# Editing a nanobody against a zebra mussel protein

The target is a cleavage/polyadenylation specificity factor A subunit N-terminal domain-containing protein from the zebra mussel, Dreissena polymorpha, and the sequence may represent just one of its domains.

Target sequence: MLLCFAVDRCVVSPTGDKLYIINRLQHKLLTLARDGTLVATLTFPAVESPQDVHVTPACQVLLICGMQILQIDSEGRSKLATLVTDRDGVYFPLSVCFSSTTSSIIVGMLMNNNIMVFRVK

The binder is a nanobody of 118 residues, numbered sequentially along the chain rather than by an antibody scheme.

Starting design: QVQLVESGGGLVQAGGSLRLSCVVSGSISSNYVNGWYRQAPGKQRELVAAIHSNGNTFYVDSVKGRFTISKDNAKKTVYLQMNSLKPEDTADYFCNLYDLSYRRYSVWGQGTQVTVSS

Computed backbone of the complex, before any changes:
């Protein structure tokens, strides 16, 4: 399938049945099925364009928007929760991933060389 | 394309105040972080304060309660109000813009010198 939109970040679900795509200029999270069919689109305020997306082994979709790490439902249709905010010591987050070994959300931030680690119990 | 011009630096007595300005010109996205950094002689450039285009702010601990970052969108200007200045605040102060939308890149101003005498 040829994609006719900007792709700033693309991740595949652990099962391979979903693609999650960030378009920063359009402030969108796009969710595609394995065959490339568009399943859902989430649109965000321009000032809070999505920065990064990561899918955990448990198929939890983690999304950076603004100063926060959000959980999005697996179909890409809605926000389920706000997991991490600036009150947790995260400011200007740029990248997120999950470590199964330590059961932790790892956040890279603009403005310094530090990473932030949040253990999930 | 995007240019940043700082002003407002100078010599001030300890306990005094200065207001730095950073005028932004050129085409910027609606998702960015403006920051003020400083660099003392022989030291690495370090973050002082930052403001996101959504209004959220950040300050390093050494300036909290003394410095305030703000912006005027109509003038495309970012300010750093520096109160209760200490000699350790002496440095070149640099305005930075980090674009978070398209390519994620940063732009730097030329700097403005702040000297705080004891």
């Amino acid at each position: 399938m040829l994609l006719c939109f900007a792709v700033d970040r693309c991740v595949v679900s652990p099962t391979g049945d979903k693609l999650y795509i960030i378009n920063r200029l359009q402030h969108k999270l796009l969710t595609l099925a394995r065959d490339g069919t568009l399943v859902a689109t989430l649109t965000f305020p321009a000032v809070e364009s999505p920065q990064d997306v990561h899918v955990t082994p448990a198929c939890q979709v983690l999304l950076i928007c603004g100063m926060q790490i959000l959980q999005i439902d697996s179909e890409g249709r809605s926000k389920l929760a706000t997991l991490v905010t600036d009150r947790d010591g995260v400011y200007f987050p740029l990248s997120v991933c999950f470590s199964s070994t330590t059961s932790s959300i790892i956040v890279g931030m603009l403005m310094n060389n530090n990473i932030m680690v949040f253990r999930v119990k | 394309q995007v240019q940043l011009v700082e002003s407002g630096g100078g010599l001030v007595q300890a306990g005094g105040s200065l207001r730095l300005s950073c005028v932004v010109s050129g085409s910027i996205s609606s998702n960015y972080v403006n920051g003020w950094y400083r660099q003392a002689p022989g030291k690495q450039r370090e973050l002082v304060a930052a403001i996101h285009s959504n209004g959220n702010t950040f300050y390093v601990d050494s300036v909290k309660g003394r410095f305030t970052i703000s912006k005027d969108n109509a003038k495309k200007t970012v300010y750093l109000q520096m109160n209760s200045l200490k000699p350790e605040d002496t440095a070149d102060y640099f305005c930075n813009l980090y674009d978070l939308s398209y390519r994620r890149y940063s732009v730097w101003g030329q700097g403005t010198q702040v000297t705080v005498s004891s």

The site on the target includes helical Arg24 and Leu25, strand residues Asp8, His27, Gln51 and Leu94, and loops carrying Ala46 to Ser49, Gly66, Met67, Tyr91, Phe92, Leu110 and Met111. All structures and binding effects here are computed estimates, untested by experiment. Each variant is made from and compared with the baseline, the best design so far.

## Variant 1: F58Y

The binder's Phe58, in CDR2, rests against target Tyr91 and Phe92. I'm curious: does F58Y leave the target bound more firmly than the baseline does?

Result: No, about as firmly, by prediction, so the baseline stays. Tyrosine keeps the same aromatic partners, and its hydroxyl appears to add nothing.

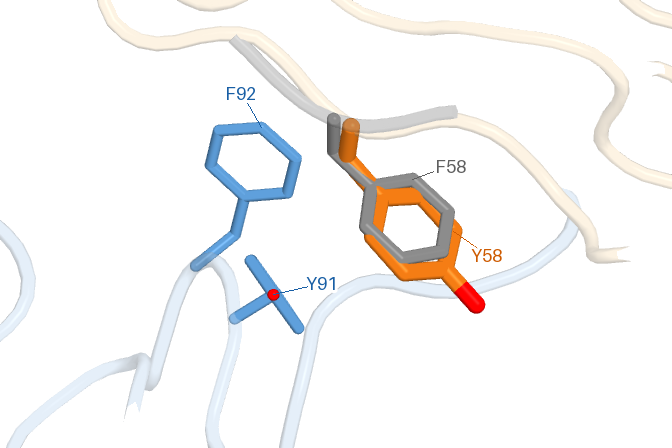
F58Y beside target Tyr91 and Phe92, with the old side chain gray, the new one orange and target residues blue. Here and below, any dashes link polar atoms that lie close in one sampled model; the discussion ignores those that don't recur across predictions.

## Variant 2: F58L

F58L replaces the ring facing target Tyr91 and Phe92 with a branched aliphatic chain. Is binding lower or higher afterward?

Result: Neither; predicted binding is essentially the same, and Phe58 stays. Leucine meets both aromatics and also target Met111, suggesting that a ring is optional here.

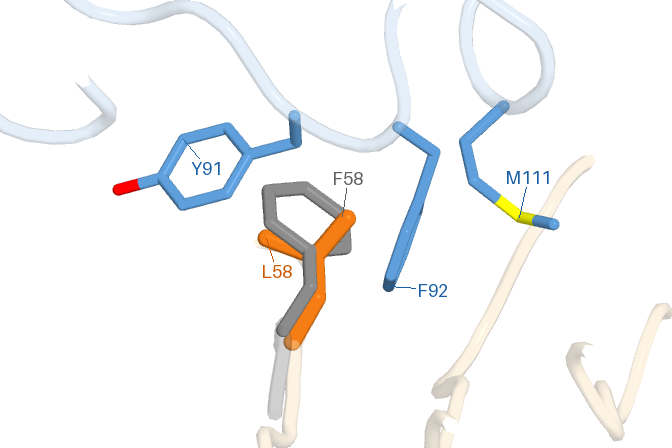
F58L with target Tyr91, Phe92 and Met111.

## Variant 3: F58M

F58M offers target Tyr91 and Phe92 a flexible, sulfur-containing chain in place of phenylalanine. What does this do to binding?

Result: It leaves predicted binding about unchanged and is not kept. Methionine touches the same partners, so hydrophobic coverage probably matters more than exact shape.

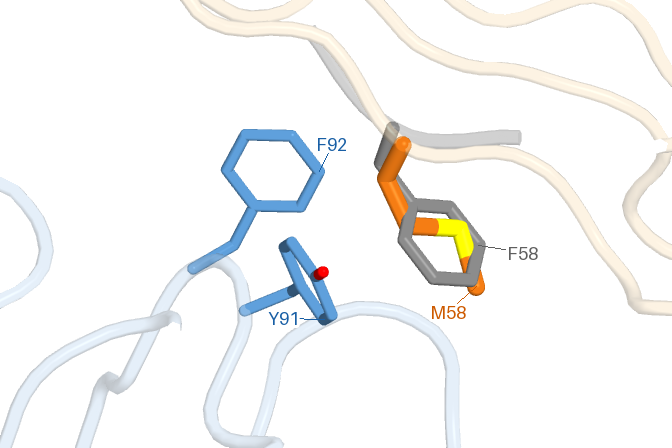
F58M with target Tyr91 and Phe92.

## Variant 4: L100I

In CDR3, the binder's Leu100 lies against target Gln51 and hydrogen-bonds to it through its own backbone. How would you characterise the impact of L100I on the bound state?

Result: The modelled bound state is greatly destabilised, and the edit is dropped. No reliable placement of the binder emerges. Isoleucine branches right beside the backbone, which may disturb the geometry that the hydrogen bond needs.

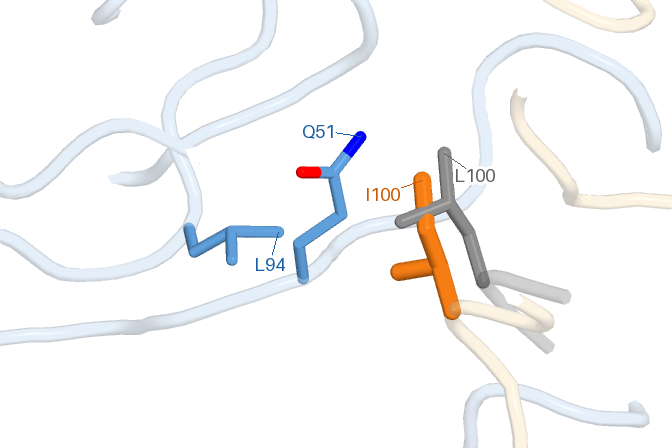
L100I with target Gln51 and Leu94.

## Variant 5: N31S

The binder's Asn31, in CDR1, touches target Val47. Does shortening it with N31S sacrifice binding strength?

Result: No, predicted strength improves, and this variant becomes the baseline. Ser31 nestles against target Val47 and Ser49 and hydrogen-bonds to the backbone of both. Binder Ser30 and Ser53 gain hydrogen bonds to the backbone of target Ala46 and Val47, respectively, while binder His52 reaches target Met67. The smaller side chain probably lets CDR1 and CDR2 settle closer to the target's loop.

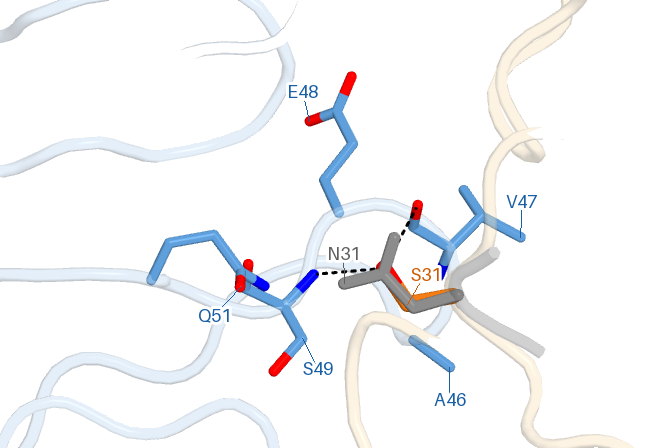
N31S with the target loop from Ala46 to Ser49, and Gln51.

## Variant 6: S101W

The binder's Ser101, in CDR3, only grazes target Arg24, Leu25 and Ser49. If we introduce S101W, should we expect the binder to improve?

Result: No, expect a steep decline, so Ser101 stays. The model cannot place this variant with confidence. A large, rigid indole may fit poorly among these mostly polar neighbours.

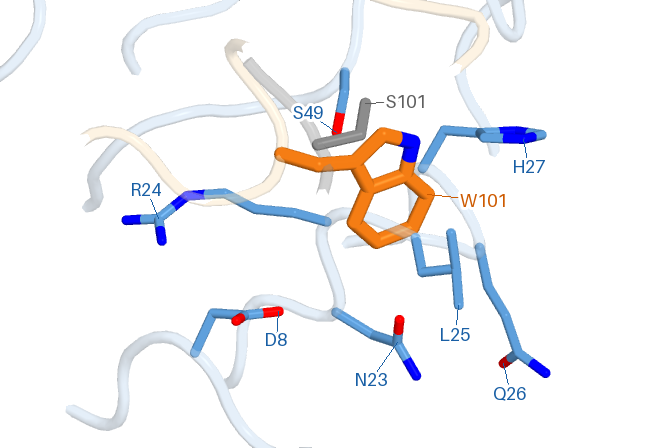
S101W superimposed on the baseline's pose, with target residues including Arg24, Leu25, His27 and Ser49.

## Variant 7: L100I

With Ser31 now in the binder, Leu100 still has its contact and backbone hydrogen bond with target Gln51. Does L100I leave the target more firmly bound in this setting?

Result: No, less firmly, the model predicts, and leucine stays. Ile100 touches Gln51 but loses the hydrogen bond. Binder Ser31 also loses its bond to the target's Val47 backbone, and binder Arg104 leaves target Leu94. A local change in branching seems to shift the wider interface.

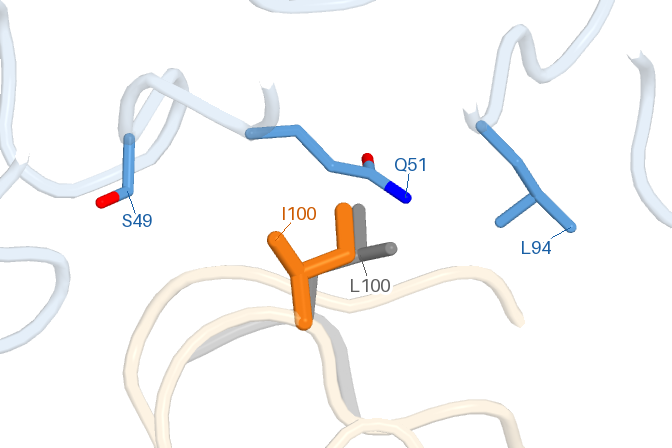
L100I with target Ser49, Gln51 and Leu94.

## Variant 8: Y98I

The binder's Tyr98, in CDR3, covers target Leu94 and Leu110. Is binding lower or higher after Y98I?

Result: Lower, by prediction, so the edit is set aside. Ile98 retains only Leu110, and binder Arg104 loses its contact with target Arg24 and a hydrogen bond to the target's Leu94 backbone. Isoleucine is hydrophobic enough for this patch but probably too short to span it.

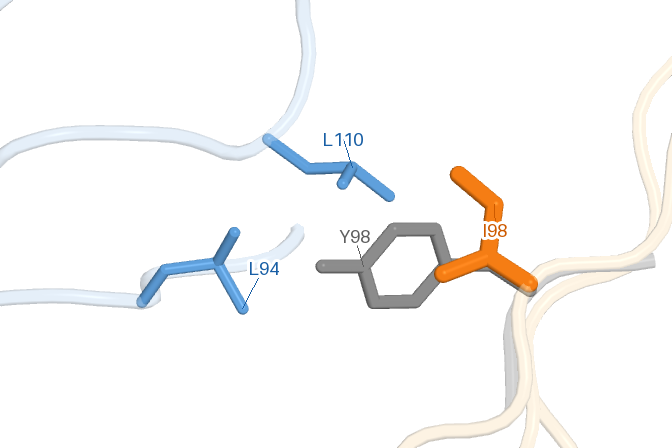
Y98I with target Leu94 and Leu110.

## Variant 9: S31V

The binder's Ser31 hydrogen-bonds to the backbone of target Val47 and Ser49. What does S31V do to binding?

Result: It severely impairs predicted binding and is discarded. The binding orientation becomes uncertain. Valine is only a little larger than serine, but it is branched and has no hydroxyl, so it probably cannot satisfy the loop's polar backbone.

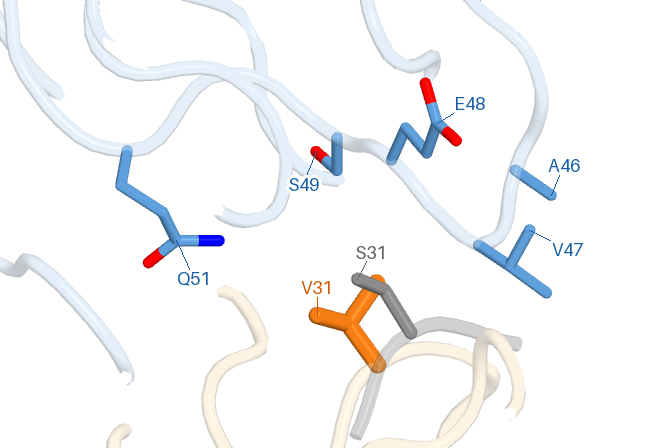
S31V with target Ala46 to Ser49, and Gln51.

## Variant 10: L100W

L100W puts a large aromatic where the binder's Leu100 contacts and hydrogen-bonds to target Gln51. How would you describe the impact on the bound state?

Result: The bound state is predicted to be strongly destabilised, and the baseline stands. No dependable complex is obtained. Tryptophan's bulk, like isoleucine's branching, may keep the binder's backbone from sitting properly against Gln51.

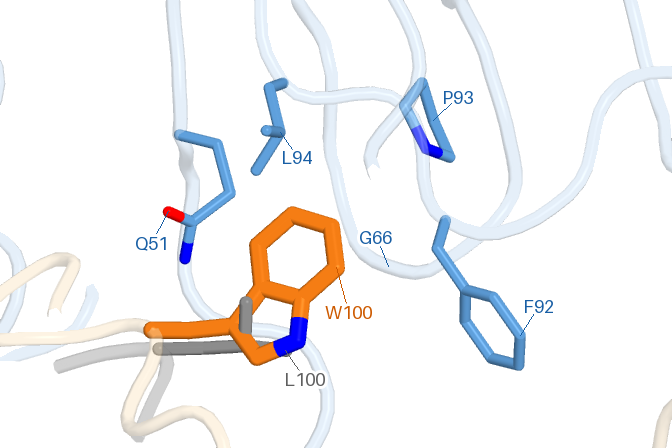
L100W with target Gln51, Gly66, Phe92, Pro93 and Leu94.

## Variant 11: S31K

Binder Ser31 sits against target Val47 and Ser49, on a loop that also carries the acidic Glu48. Does the positively charged S31K sacrifice binding strength?

Result: Yes, predicted strength falls sharply, and serine stays. The model finds no convincing way to dock the variant. Any attraction to Glu48 is probably outweighed by fitting a long chain where a short one meets the backbone.

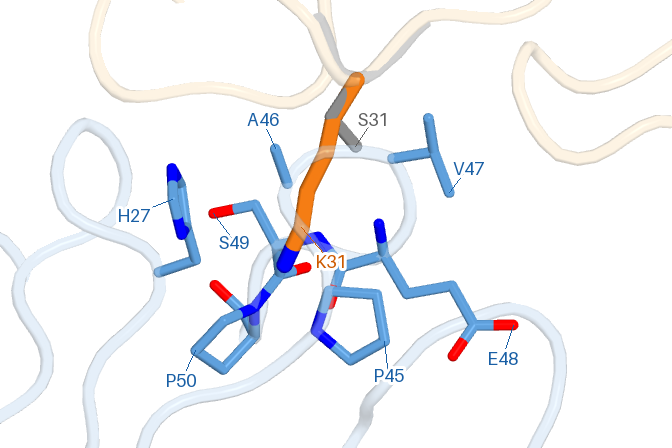
S31K superimposed on the baseline's pose, with target His27 and Pro45 to Pro50.

## Variant 12: S101E

Binder Ser101 makes only glancing contact with target Arg24, Leu25 and Ser49. If we introduce a negative charge with S101E, should we expect improvement?

Result: Yes, improvement is expected, and S101E joins N31S in the baseline. Glu101 lies against target Arg24 and Leu25 and hydrogen-bonds to His27. Unlike tryptophan, it offers flexible reach and a carboxylate, which plausibly suit this basic patch.

The surroundings rearrange too. Binder Arg103 replaces Arg104 as the positive charge near target Arg24, touching that residue and hydrogen-bonding to the target's Gln51 backbone. The prediction improves even though binder Ser30 loses its bond to target Ala46 and binder Tyr37 loses contact with target Met111.

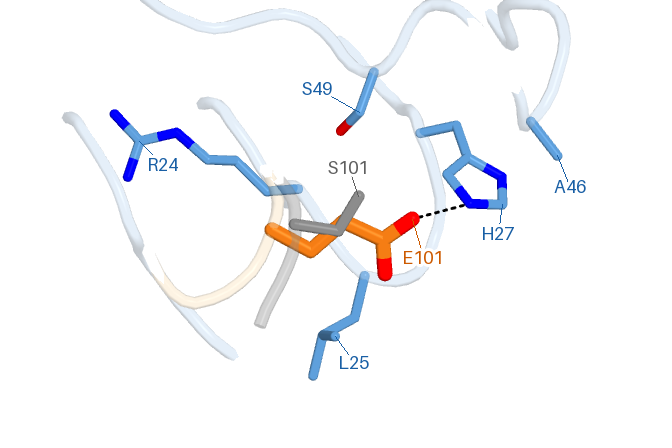
S101E with target Arg24, Leu25, His27, Ala46 and Ser49.

## Variant 13: S31Y

Binder Ser31 bonds to the backbone of target Val47 and Ser49, and S31Y moves its hydroxyl to the end of a ring. I wonder, is the target then held more firmly?

Result: No, far less firmly in the prediction, so the edit is dropped. The binder has no well-supported position on the target. A hydroxyl alone is apparently insufficient: it probably has to sit on a short side chain.

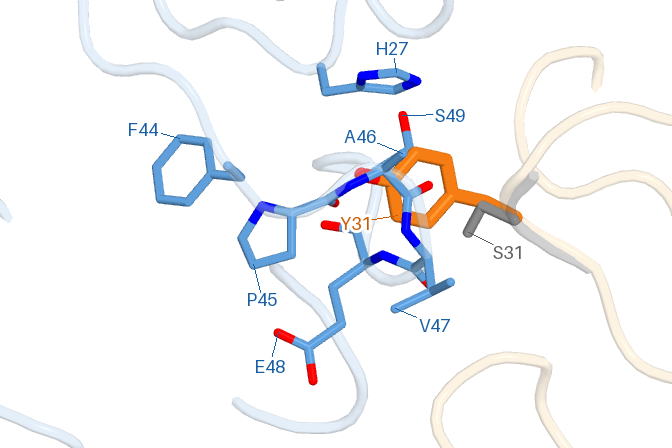
S31Y superimposed on the baseline's pose, with target His27 and Phe44 to Ser49.

## Variant 14: N56G

The binder's Asn56, in CDR2, leans on target Met67. Is binding lower or higher once N56G removes that side chain?

Result: Higher, by prediction, and N56G is carried forward with N31S and S101E. Gly56 hardly meets Met67, but binder His52 gains contact with target Gly66. Extra room or backbone freedom may let CDR2 seat better, although the contacts do not settle the cause.

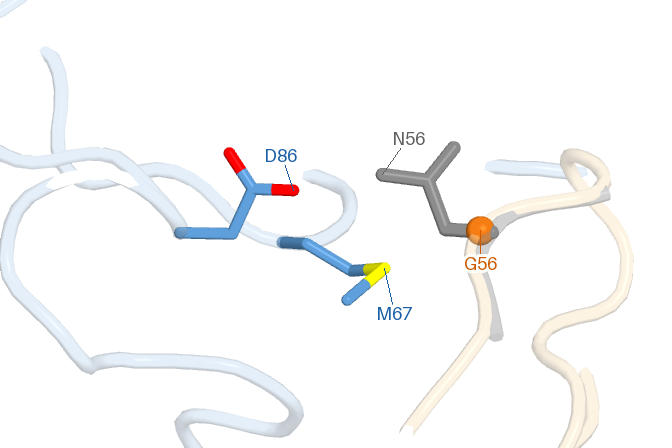
N56G with target Met67 and Asp86.

## Variant 15: L100I

Binder Leu100, now next to Glu101, keeps its contact and backbone hydrogen bond with target Gln51. What does L100I do to binding in this baseline?

Result: It greatly impairs modelled binding and is not adopted. The placement of the binder is unreliable. Isoleucine fares worse on three different baselines, which points to a lasting preference for leucine's shape.

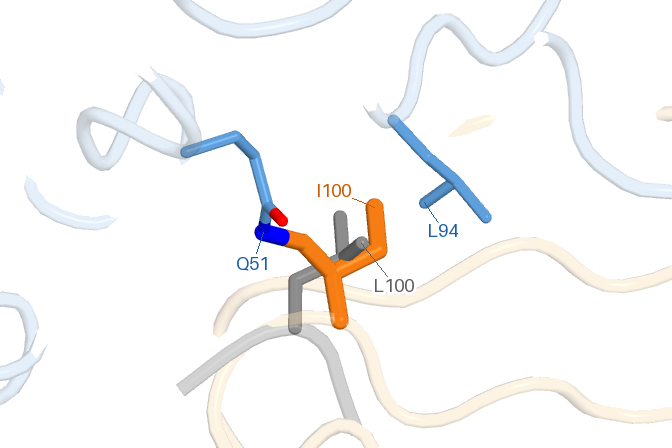
L100I with target Gln51 and Leu94.

## Variant 16: F58Y

Binder Phe58 still rests on target Tyr91 and Phe92, with Gly56 now nearby in CDR2. How would you characterise the impact of F58Y on this bound state?

Result: The predicted bound state is essentially unaltered, and phenylalanine stays. Tyr58 has the same partners, and its hydroxyl again brings no evident benefit.

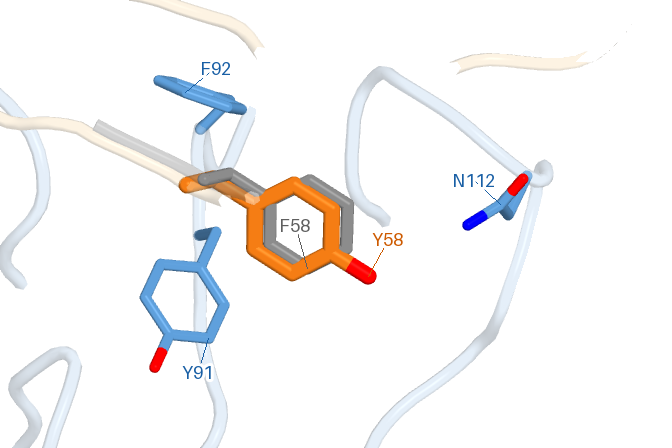
F58Y with target Tyr91, Phe92 and Asn112.

## Variant 17: S53G

The binder's Ser53, in CDR2, touches target Val47 and hydrogen-bonds to its backbone. Does S53G sacrifice binding strength?

Result: Yes, a great deal of predicted strength is lost, and Ser53 stays. Gly53 only brushes Val47. Binder Ser31 loses its bonds to the target's Val47 and Ser49 backbone, binder His52 leaves target Gly66, and binder Arg104 returns near the like-charged target Arg24. New contacts from binder Ser30 and Asn54 to Val47 do not compensate. Ser53 seems to support the whole network around this loop.

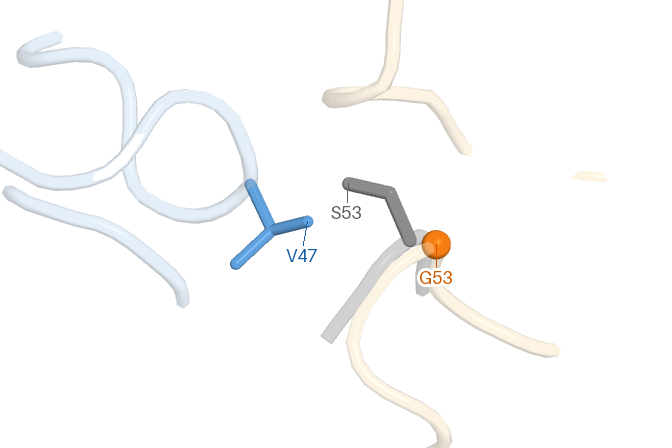
S53G with target Val47.

## Variant 18: S31K

In a baseline carrying Glu101 and Gly56, binder Ser31 still bonds to the backbone of target Val47 and Ser49. If we introduce S31K here, should we expect improvement?

Result: No, expect a large decline, leaving the baseline as it is. No trustworthy arrangement of the complex appears. The edits elsewhere apparently make no room for lysine.

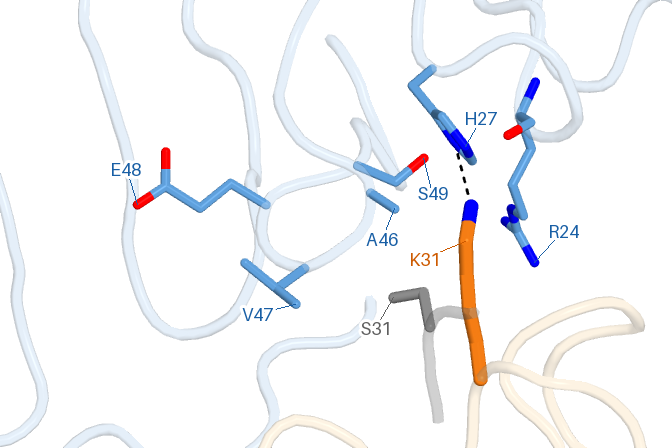
S31K with target Arg24, His27 and Ala46 to Ser49.

## Variant 19: H52I

The binder's His52, in CDR2, touches target Gly66, Met67 and Phe92. Would you say H52I leaves the target more firmly bound against this largely nonpolar surface?

Result: No, it is predicted to be bound much less firmly, and histidine stays. Ile52 keeps Met67 and Phe92 but misses Gly66. Binder Asn54 gains contact with target Val47, while binder Ser31 no longer nestles against Val47 and Glu101 slips from target Arg24. Histidine's flat ring may set the binder's position in a way that a branched chain cannot.

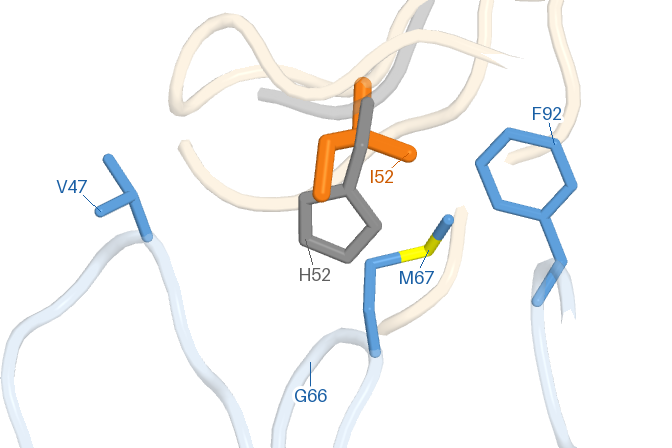
H52I with target Val47, Gly66, Met67 and Phe92.

## The resulting design

The best design overall is variant 14, carrying N31S/N56G/S101E. It is predicted to bind far better than the starting design, and its interface is modelled with confidence.

Final design: QVQLVESGGGLVQAGGSLRLSCVVSGSISSSYVNGWYRQAPGKQRELVAAIHSNGGTFYVDSVKGRFTISKDNAKKTVYLQMNSLKPEDTADYFCNLYDLEYRRYSVWGQGTQVTVSS

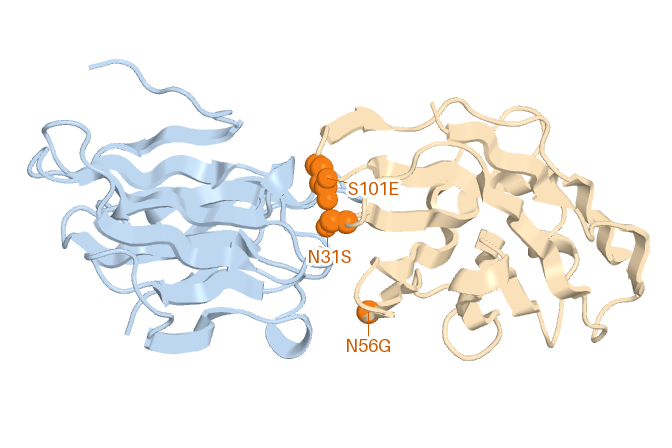
The whole final complex, with the target pale blue, the binder pale orange and the side chains that differ from the start as orange spheres.

## What this target wants from a binder

Against the target's Val47 to Ser49 loop, the predictions favor small hydrogen-bonding side chains, namely serine at binder positions 31 and 53. Asparagine does less well at 31, and valine, lysine and tyrosine there do far worse, as does glycine at 53.

In CDR3, they favor leucine at binder position 100, with its backbone bonded to target Gln51, and glutamate at 101, facing target Arg24 and His27. Tyrosine at 98 spans target Leu94 and Leu110. Isoleucine at 98 or 100 and tryptophan at 100 or 101 are the choices to avoid.

Around target Gly66, Met67 and Phe92, the predictions favor histidine over isoleucine at binder position 52 and glycine over asparagine at 56. Position 58 is tolerant, with phenylalanine, tyrosine, leucine and methionine covering target Tyr91 and Phe92 about equally well. Overall, they favor close-fitting polar contacts alongside the existing hydrophobic ones, and give no reward for simply adding nonpolar bulk.